# Designing a minibinder against D-ribose pyranase

A surface that mixes charged side chains, small nonpolar patches and exposed backbone poses a chemical problem: a binder must cover the nonpolar parts while replacing the water that the polar groups lose. D-ribose pyranase from Chitinophaga lutea presents such a surface, here to a 69-residue helical minibinder. All structures and binding effects are computed, not measured.

Target sequence: MPAESWQRTVEQQLPLLGHRNWVLIVDKAFPDQTNAGILTVNTGAAMPEVLEFVQRQLVASPHVKPIVYRDAELAYMTDSLSPGITAAEKEIATVLGPQKVNVILHDTVFGKMSAAAGTFSVLVLKTESLHPYTSVFFELDCAYWSNEKETALRRKMNP

Starting binder sequence: MDKNERYYRRIAEIDRNGGTRADLRALIEEARRDGYEYFALKLENAPEEDLRIIFRAAIRILRRRGLLR

The two are predicted to dock like this:
């Protein structure tokens, strides 16, 4: 029941999201932010399941491509600090698959997302994970444009 | 087929064929050549017990999609 509801929300929201929007897949304690542009959905589901679904929807989306961020702190986490985290991360990494991942400090990626959230929508999918620093941040970029194309256009405008 | 489905099928096939680190080596080298260092590092240094986690994850995805039993 709740799982079907969050999946429908993703299906309905993703076509509305574009360049500069974000989709986050986060642990249970991730803060519920009061910014009007942030929509937080409680999935009731495990992080690998939510991640797999979101990635499948992103692949099917012709208008956006994700820029992926992960917390740099994760590399220093141990099972003594968070029981079961090494197994959980291996599953998440497998679901992510071969792609470019930007590993930067949590506060840095949170700052990037928060700056965008001041003006642009953010979809937050809260999972049942109890492991800190395991969030997956997707910054959405235009799938059919680039800095190279933008430069070429600007050159044509100002011969 | 979505771009990750082929990858999940490869992992599942490797598991069926013995599931050793050597069997994963070609996949890891391909990922590194394509610039996917994060993924390559996660698999390359995994302890033997973590290989089962990796295989189970791929199989679970394929089953959820109705592509395996």
């Amino acid at each position: 029941m709740p799982a079907e509801s969050w999946q429908r929300t993703v299906e309905q929201q993703l076509p509305l999201l574009g360049h500069r929007n974000w989709v986050l897949i986060v642990d249970k304690a991730f803060p519920d932010q009061t910014n009007a542009g942030i929509l937080t959905v409680n999935t009731g589901a495990a992080m690998p399941e939510v991640l797999e679904f979101v990635q499948r929807q992103l692949v099917a989306s012709p208008h956006v491509k994700p820029i992926v961020y992960r917390d740099a702190e994760l590399a220093y986490m141990t099972d003594s600090l968070s029981p079961g985290i090494t197994a959980a991360e291996k599953e998440i990494a497998t679901v992510l698959g071969p792609q470019k991942v930007n590993v930067i400090l949590h506060d840095t990626v949170f700052g990037k997302m928060s700056a965008a959230a001041g003006t642009f929508s953010v979809l937050v999918l809260k999972t049942e994970s109890l492991h800190p620093y395991t969030s997956v941040f997707f910054e959405l970029d235009c799938a059919y444009w680039s800095n190279e194309k933008e430069t070429a256009l600007r050159r044509k405008m100002n011969p | 087929m979505d771009k990750n489905e082929r990858y999940y099928r490869r992992i599942a096939e490797i598991d069926r064929n013995g599931g050793t680190r050597a069997d994963l080596r070609a996949l890891i080298e391909e990922a590194r050549r394509d610039g996917y260092e994060y993924f390559a590092l996660k698999l390359e240094n995994a302890p033997e017990e973590d290989l089962r986690i990796i295989f189970r994850a791929a199989i679970r995805i394929l089953r959820r999609r109705g592509l395996l039993r």

Each step mutates the running best, initially the starting binder, and is compared with it.

## Step 1: F39N

F39N is predicted to be severely damaging. In binder helix 3, F39 lies against the target's G97 and P98, and with asparagine the model finds no reliable placement for the binder. A small amide is probably a poor replacement for a ring covering this nonpolar loop.

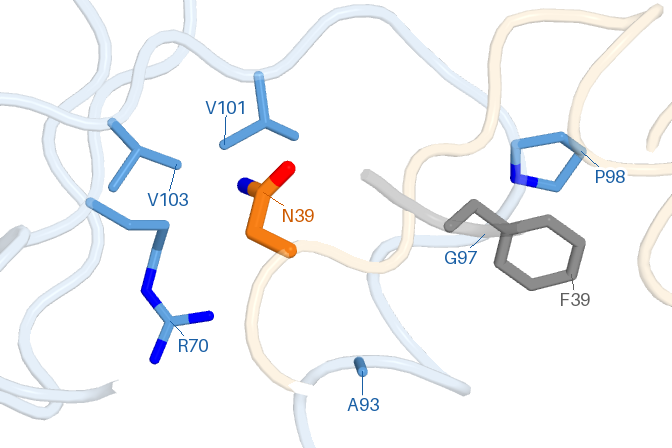
F39N overlaid on the earlier pose near target G97 and P98, with the old side chain gray, the new one orange and target residues blue. Here and below, any dashes link polar atoms that lie close in one sampled model; a bond that most other predictions lack is treated as absent in the text.

## Step 2: I61E

With I61E, predicted binding is much weaker. I61, in binder helix 4, touches target E52 and V95; the mutant has no dependable pose. Glutamate would put a charge against valine and beside another carboxylate, both plausibly costly.

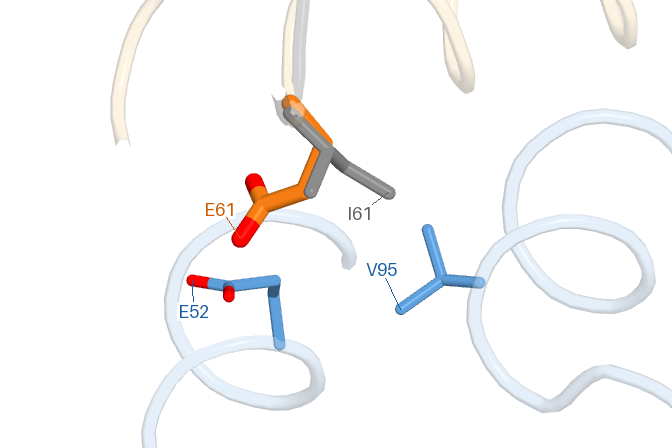
I61E overlaid on the earlier pose, with target E52 and V95.

## Step 3: I53E, A58S and I61L

Together, I53E, A58S and I61L come out far behind in the prediction, leaving the binding geometry uncertain. Along helix 4, I53 rested against target A87, K90 and E91, A58 grazed T94, and I61 met E52 and V95. Acid near target E91 is a possible cause, but the effects cannot be separated.

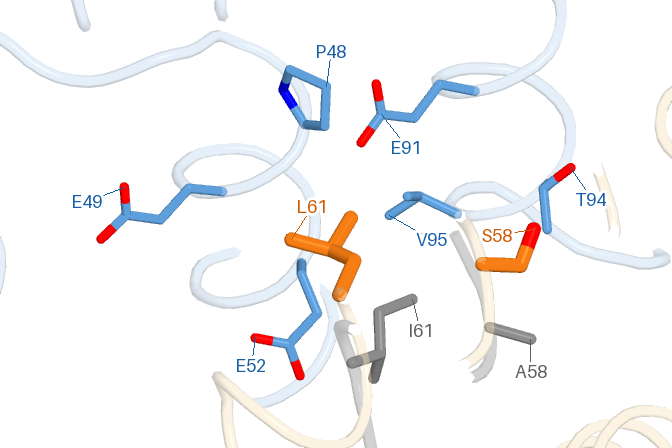
I61L and A58S overlaid on the earlier pose, near target E52, T94 and V95.

## Step 4: R60K

R60K is predicted to be advantageous and gives a new running best. Lysine keeps this helix 4 position's salt bridge to target E91, while binder R64 gains one to target E52. The benefit may come from that neighboring pair rather than from lysine itself.

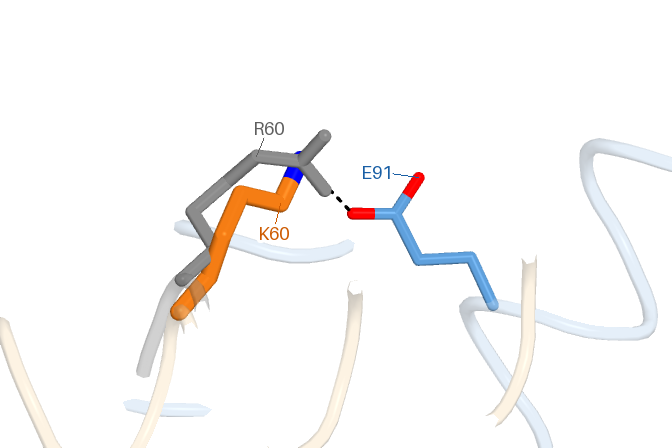
R60K beside target E91.

## Step 5: N4Q, K42I and K60R

Predicted binding is stronger with N4Q, K42I and K60R, and all three are carried forward. In helix 1, the longer Q4 settles against target P98, which N4 only brushed. In helix 3, I42 gives up lysine's salt bridge to target E89 but offers a nonpolar partner to A93. The restored R60 bridges target E52 as well as E91.

Elsewhere, binder Y8 gains a hydrogen bond to the target T94 backbone, while binder I61 loses contact with target E52, and binder R65 with E52 and R56. No single mutation can be credited.

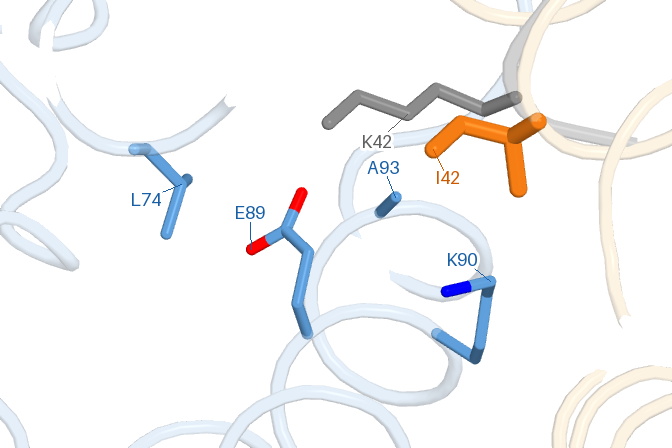
K42I among target L74, E89, K90 and A93.

## Step 6: A46I

A46I is predicted to be highly damaging. This binder loop position touches target K90 with either side chain, and binder I61 and R65 regain the contacts just lost. The contacts do not explain the drop.

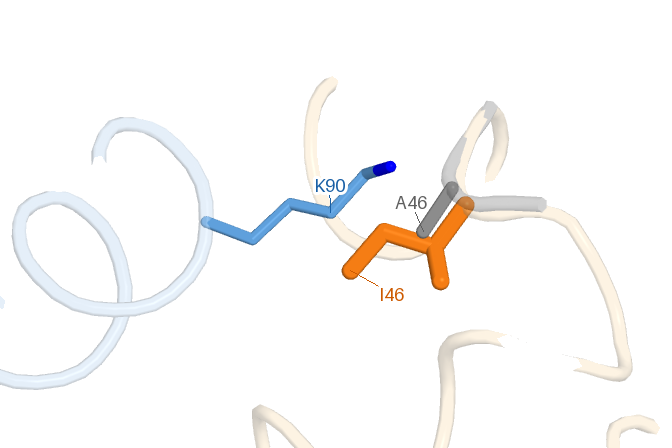
A46I beside target K90.

## Step 7: Y8Q

Y8Q falls far behind in the prediction. From helix 1, Y8 leans on target T94 and hydrogen-bonds to the backbone of T94 and V95. The mutant cannot be placed with confidence, perhaps because glutamine, though able to hydrogen-bond, lacks the ring's reach and rigidity.

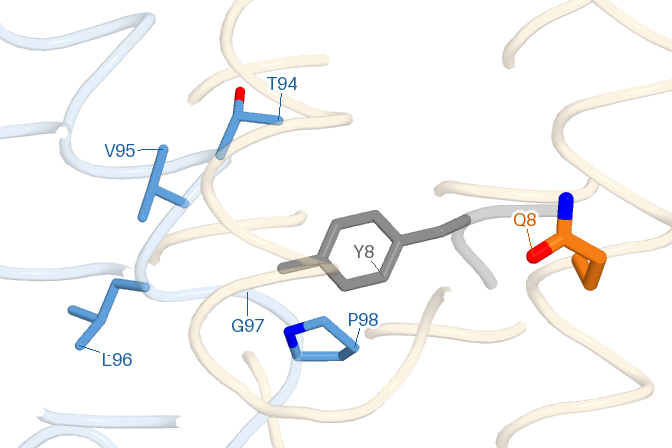
Y8Q overlaid on the earlier pose, near target T94 and V95.

## Step 8: Y8L, Y38W and A57P

Combining Y8L, Y38W and A57P makes predicted binding far weaker, with no trustworthy pose. Leucine cannot make Y8's hydrogen bonds. In helix 3, tryptophan removes the Y38 hydroxyl that bonded to target R70 and E89. Proline may distort helix 4 where A57 met target T94. Any of these could be responsible.

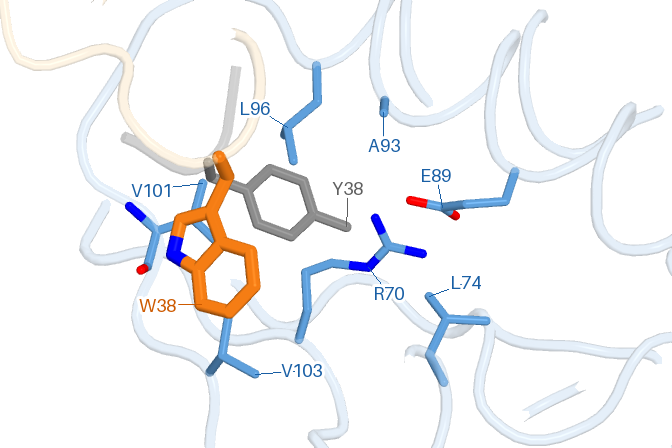
Y38W overlaid on the earlier pose, near target R70, E89, V101 and V103.

## Step 9: I53L

I53L is predicted to be very damaging. Isoleucine spans target A87, K90 and E91, whereas leucine retains only A87. Because the two are isomers, the result suggests that side-chain shape matters here as well as hydrophobicity.

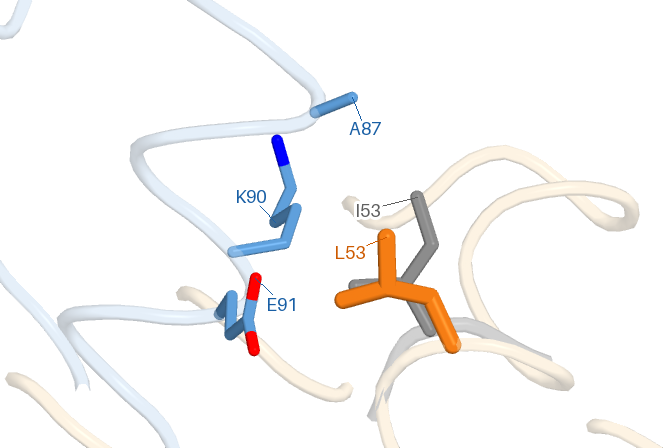
I53L facing target A87, K90 and E91.

## Step 10: Q4N, D15Y and I53L

The set Q4N, D15Y and I53L comes out well behind in the prediction. N4 draws back from target P98, position 15 in helix 1 makes no lasting contact either way, and L53 again reaches only target A87. Binder I54, A57 and I61 gain contacts, but Y8 loses its bond to the target T94 backbone. Given step 9, I53L could suffice to explain the loss.

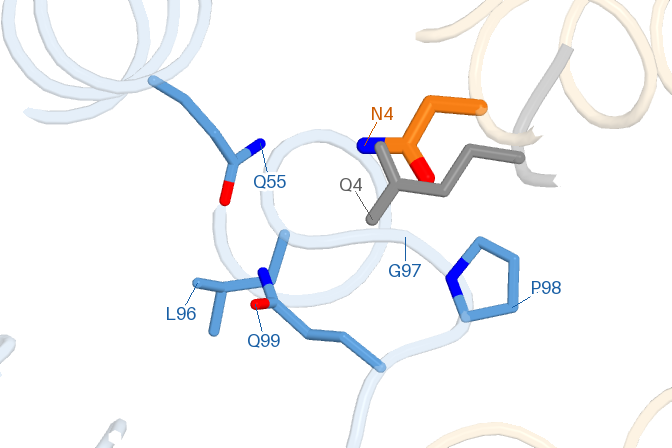
Q4N near target Q55, L96 and P98.

## Step 11: I54T, A57Q and R60H

Predicted binding is much weaker after I54T, A57Q and R60H, and the pose becomes unreliable. I54 skimmed target K90 and T94, A57 sat against T94, and R60 paired with E52 and E91. Glutamine may crowd the interface, and short, mostly neutral histidine is unlikely to maintain the salt bridges, though neither is tested alone.

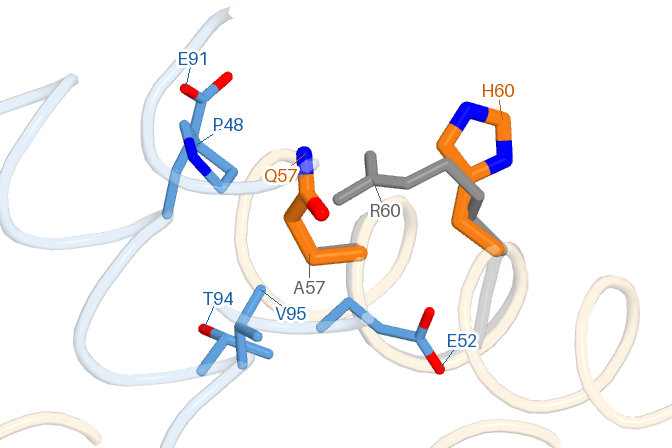
A57Q and R60H near target E52, E91 and T94.

## Step 12: A58S

A58S is predicted to be tolerated, with essentially no change, so the running best keeps alanine. Both small residues only graze target T94. This suggests that I53E, I61L or both caused the loss in step 3.

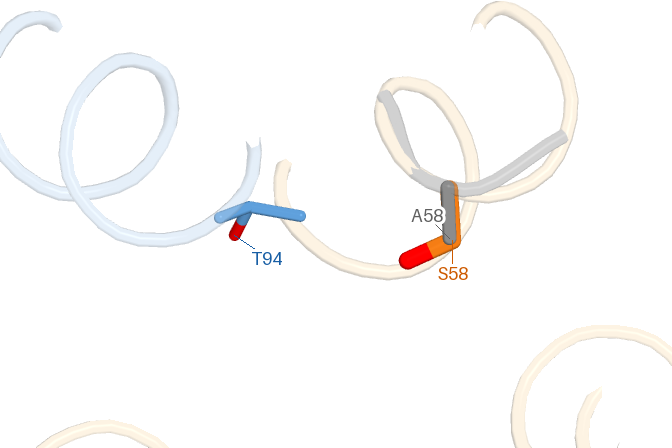
A58S beside target T94.

## Step 13: Y7K, Y36S and Y38F

Y7K, Y36S and Y38F are predicted to be severely damaging as a group, and no convincing pose emerges. Y7 in helix 1 and Y36 in a binder loop both covered target P98, with Y36 also meeting Q99. Phenylalanine keeps a ring at 38 but cannot hydrogen-bond to target R70 or E89. Lost rings, the lost hydroxyl or both may matter.

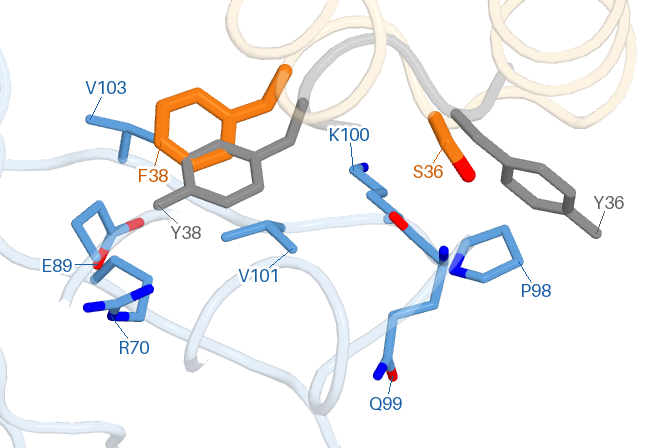
Y38F and Y36S overlaid on the earlier pose, near target R70, E89, P98 and Q99.

## Step 14: F39V, A58T and R60K

With F39V, A58T and R60K, the binder lands far behind in the prediction, its placement unresolved. Valine shrinks the cover over target G97 and P98, threonine adds branching near T94, and lysine replaces the arginine bridging E52 and E91. Steps 1 and 4 make the missing ring the likeliest cause, without proving it.

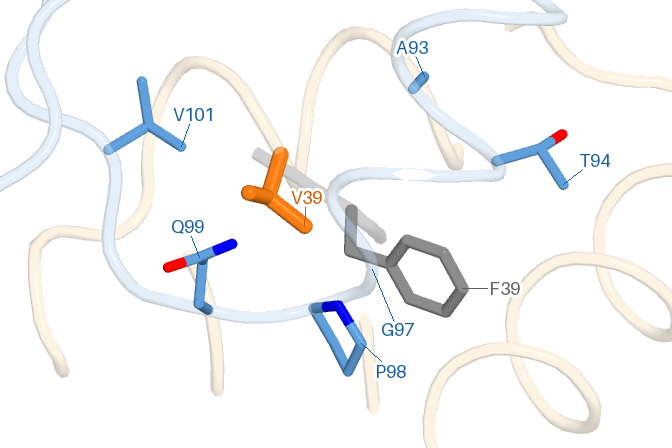
F39V near target G97 and P98.

## Step 15: D50E

D50E comes out ahead in the prediction and joins the running best. In helix 4, D50 simply touches target K90. Glutamate, one methylene longer, forms a salt bridge with K90, rests against T86, and hydrogen-bonds to T86 and the A87 backbone. These gains apparently outweigh its approach to the like-charged target D79.

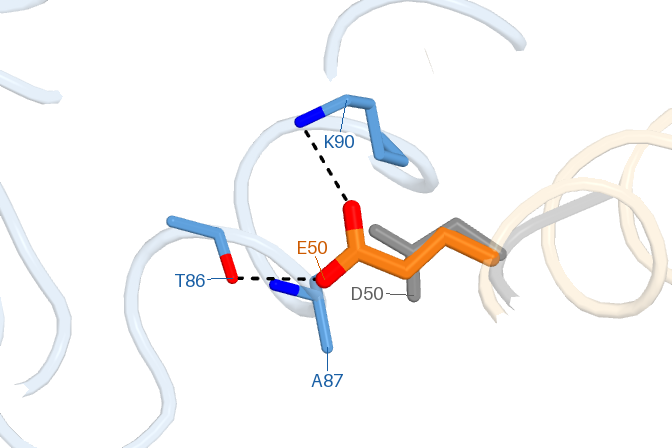
D50E with target T86, A87 and K90.

## Step 16: Y38N, F39Y and E50R

Y38N, F39Y and E50R leave predicted binding far weaker and the pose in doubt. Asparagine removes the ring lying on target V101 and V103, tyrosine adds a hydroxyl near G97 and P98, and arginine reverses the charge paired with K90. Each is a plausible liability.

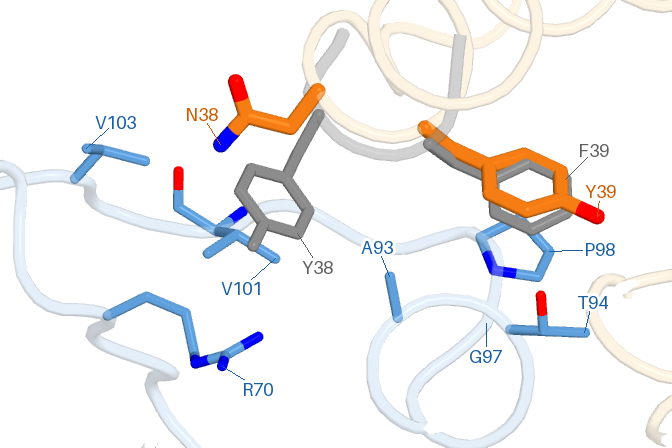
Y38N and F39Y overlaid on the earlier pose, near target R70, P98, V101 and V103.

## The resulting design

The best design comes from step 15 and carries N4Q, K42I and D50E, with position 60 back at arginine. It comes out far ahead of the start in the prediction, with a confidently modelled interface.

Final binder sequence: MDKQERYYRRIAEIDRNGGTRADLRALIEEARRDGYEYFALILENAPEEELRIIFRAAIRILRRRGLLR

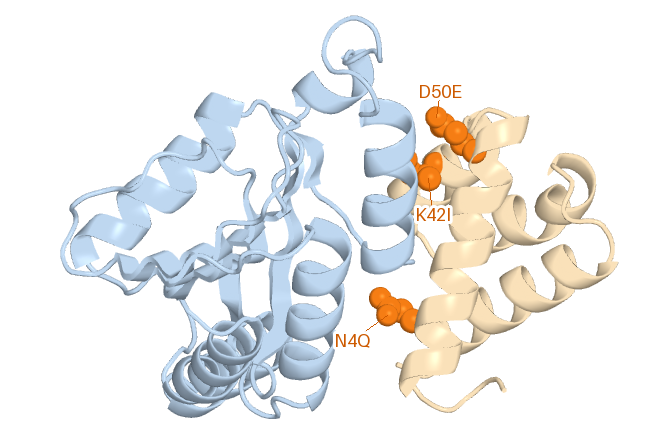
The final complex, with the target pale blue, the binder pale orange and side chains that differ from the start as orange spheres.

## What this target wants

The predictions favor aromatic side chains around the target's T94 to P98 stretch: F39 over G97 and P98, and Y8 bonded to the backbone of T94 and V95. Binder Y7, Y36 and Y38 extend this cover, with Y38 also bonding to target R70 and E89, although these tyrosines were changed only in combinations. Q4 and I42 likewise have only shared support.

Along binder helix 4, the predictions favor isoleucine at 53 and a nonpolar residue at 61, where isoleucine meets target V95. They also favor complementary charges: glutamate at 50 to reach target K90 and T86, and basic residues at 60 and 64 facing target E91 and E52. Position 58 accepts alanine or serine.

The changes to avoid, by these predictions, are small polar replacements for the rings at 8 and 39, glutamate at 61, enlarging A46 to isoleucine, and even the seemingly conservative leucine at 53.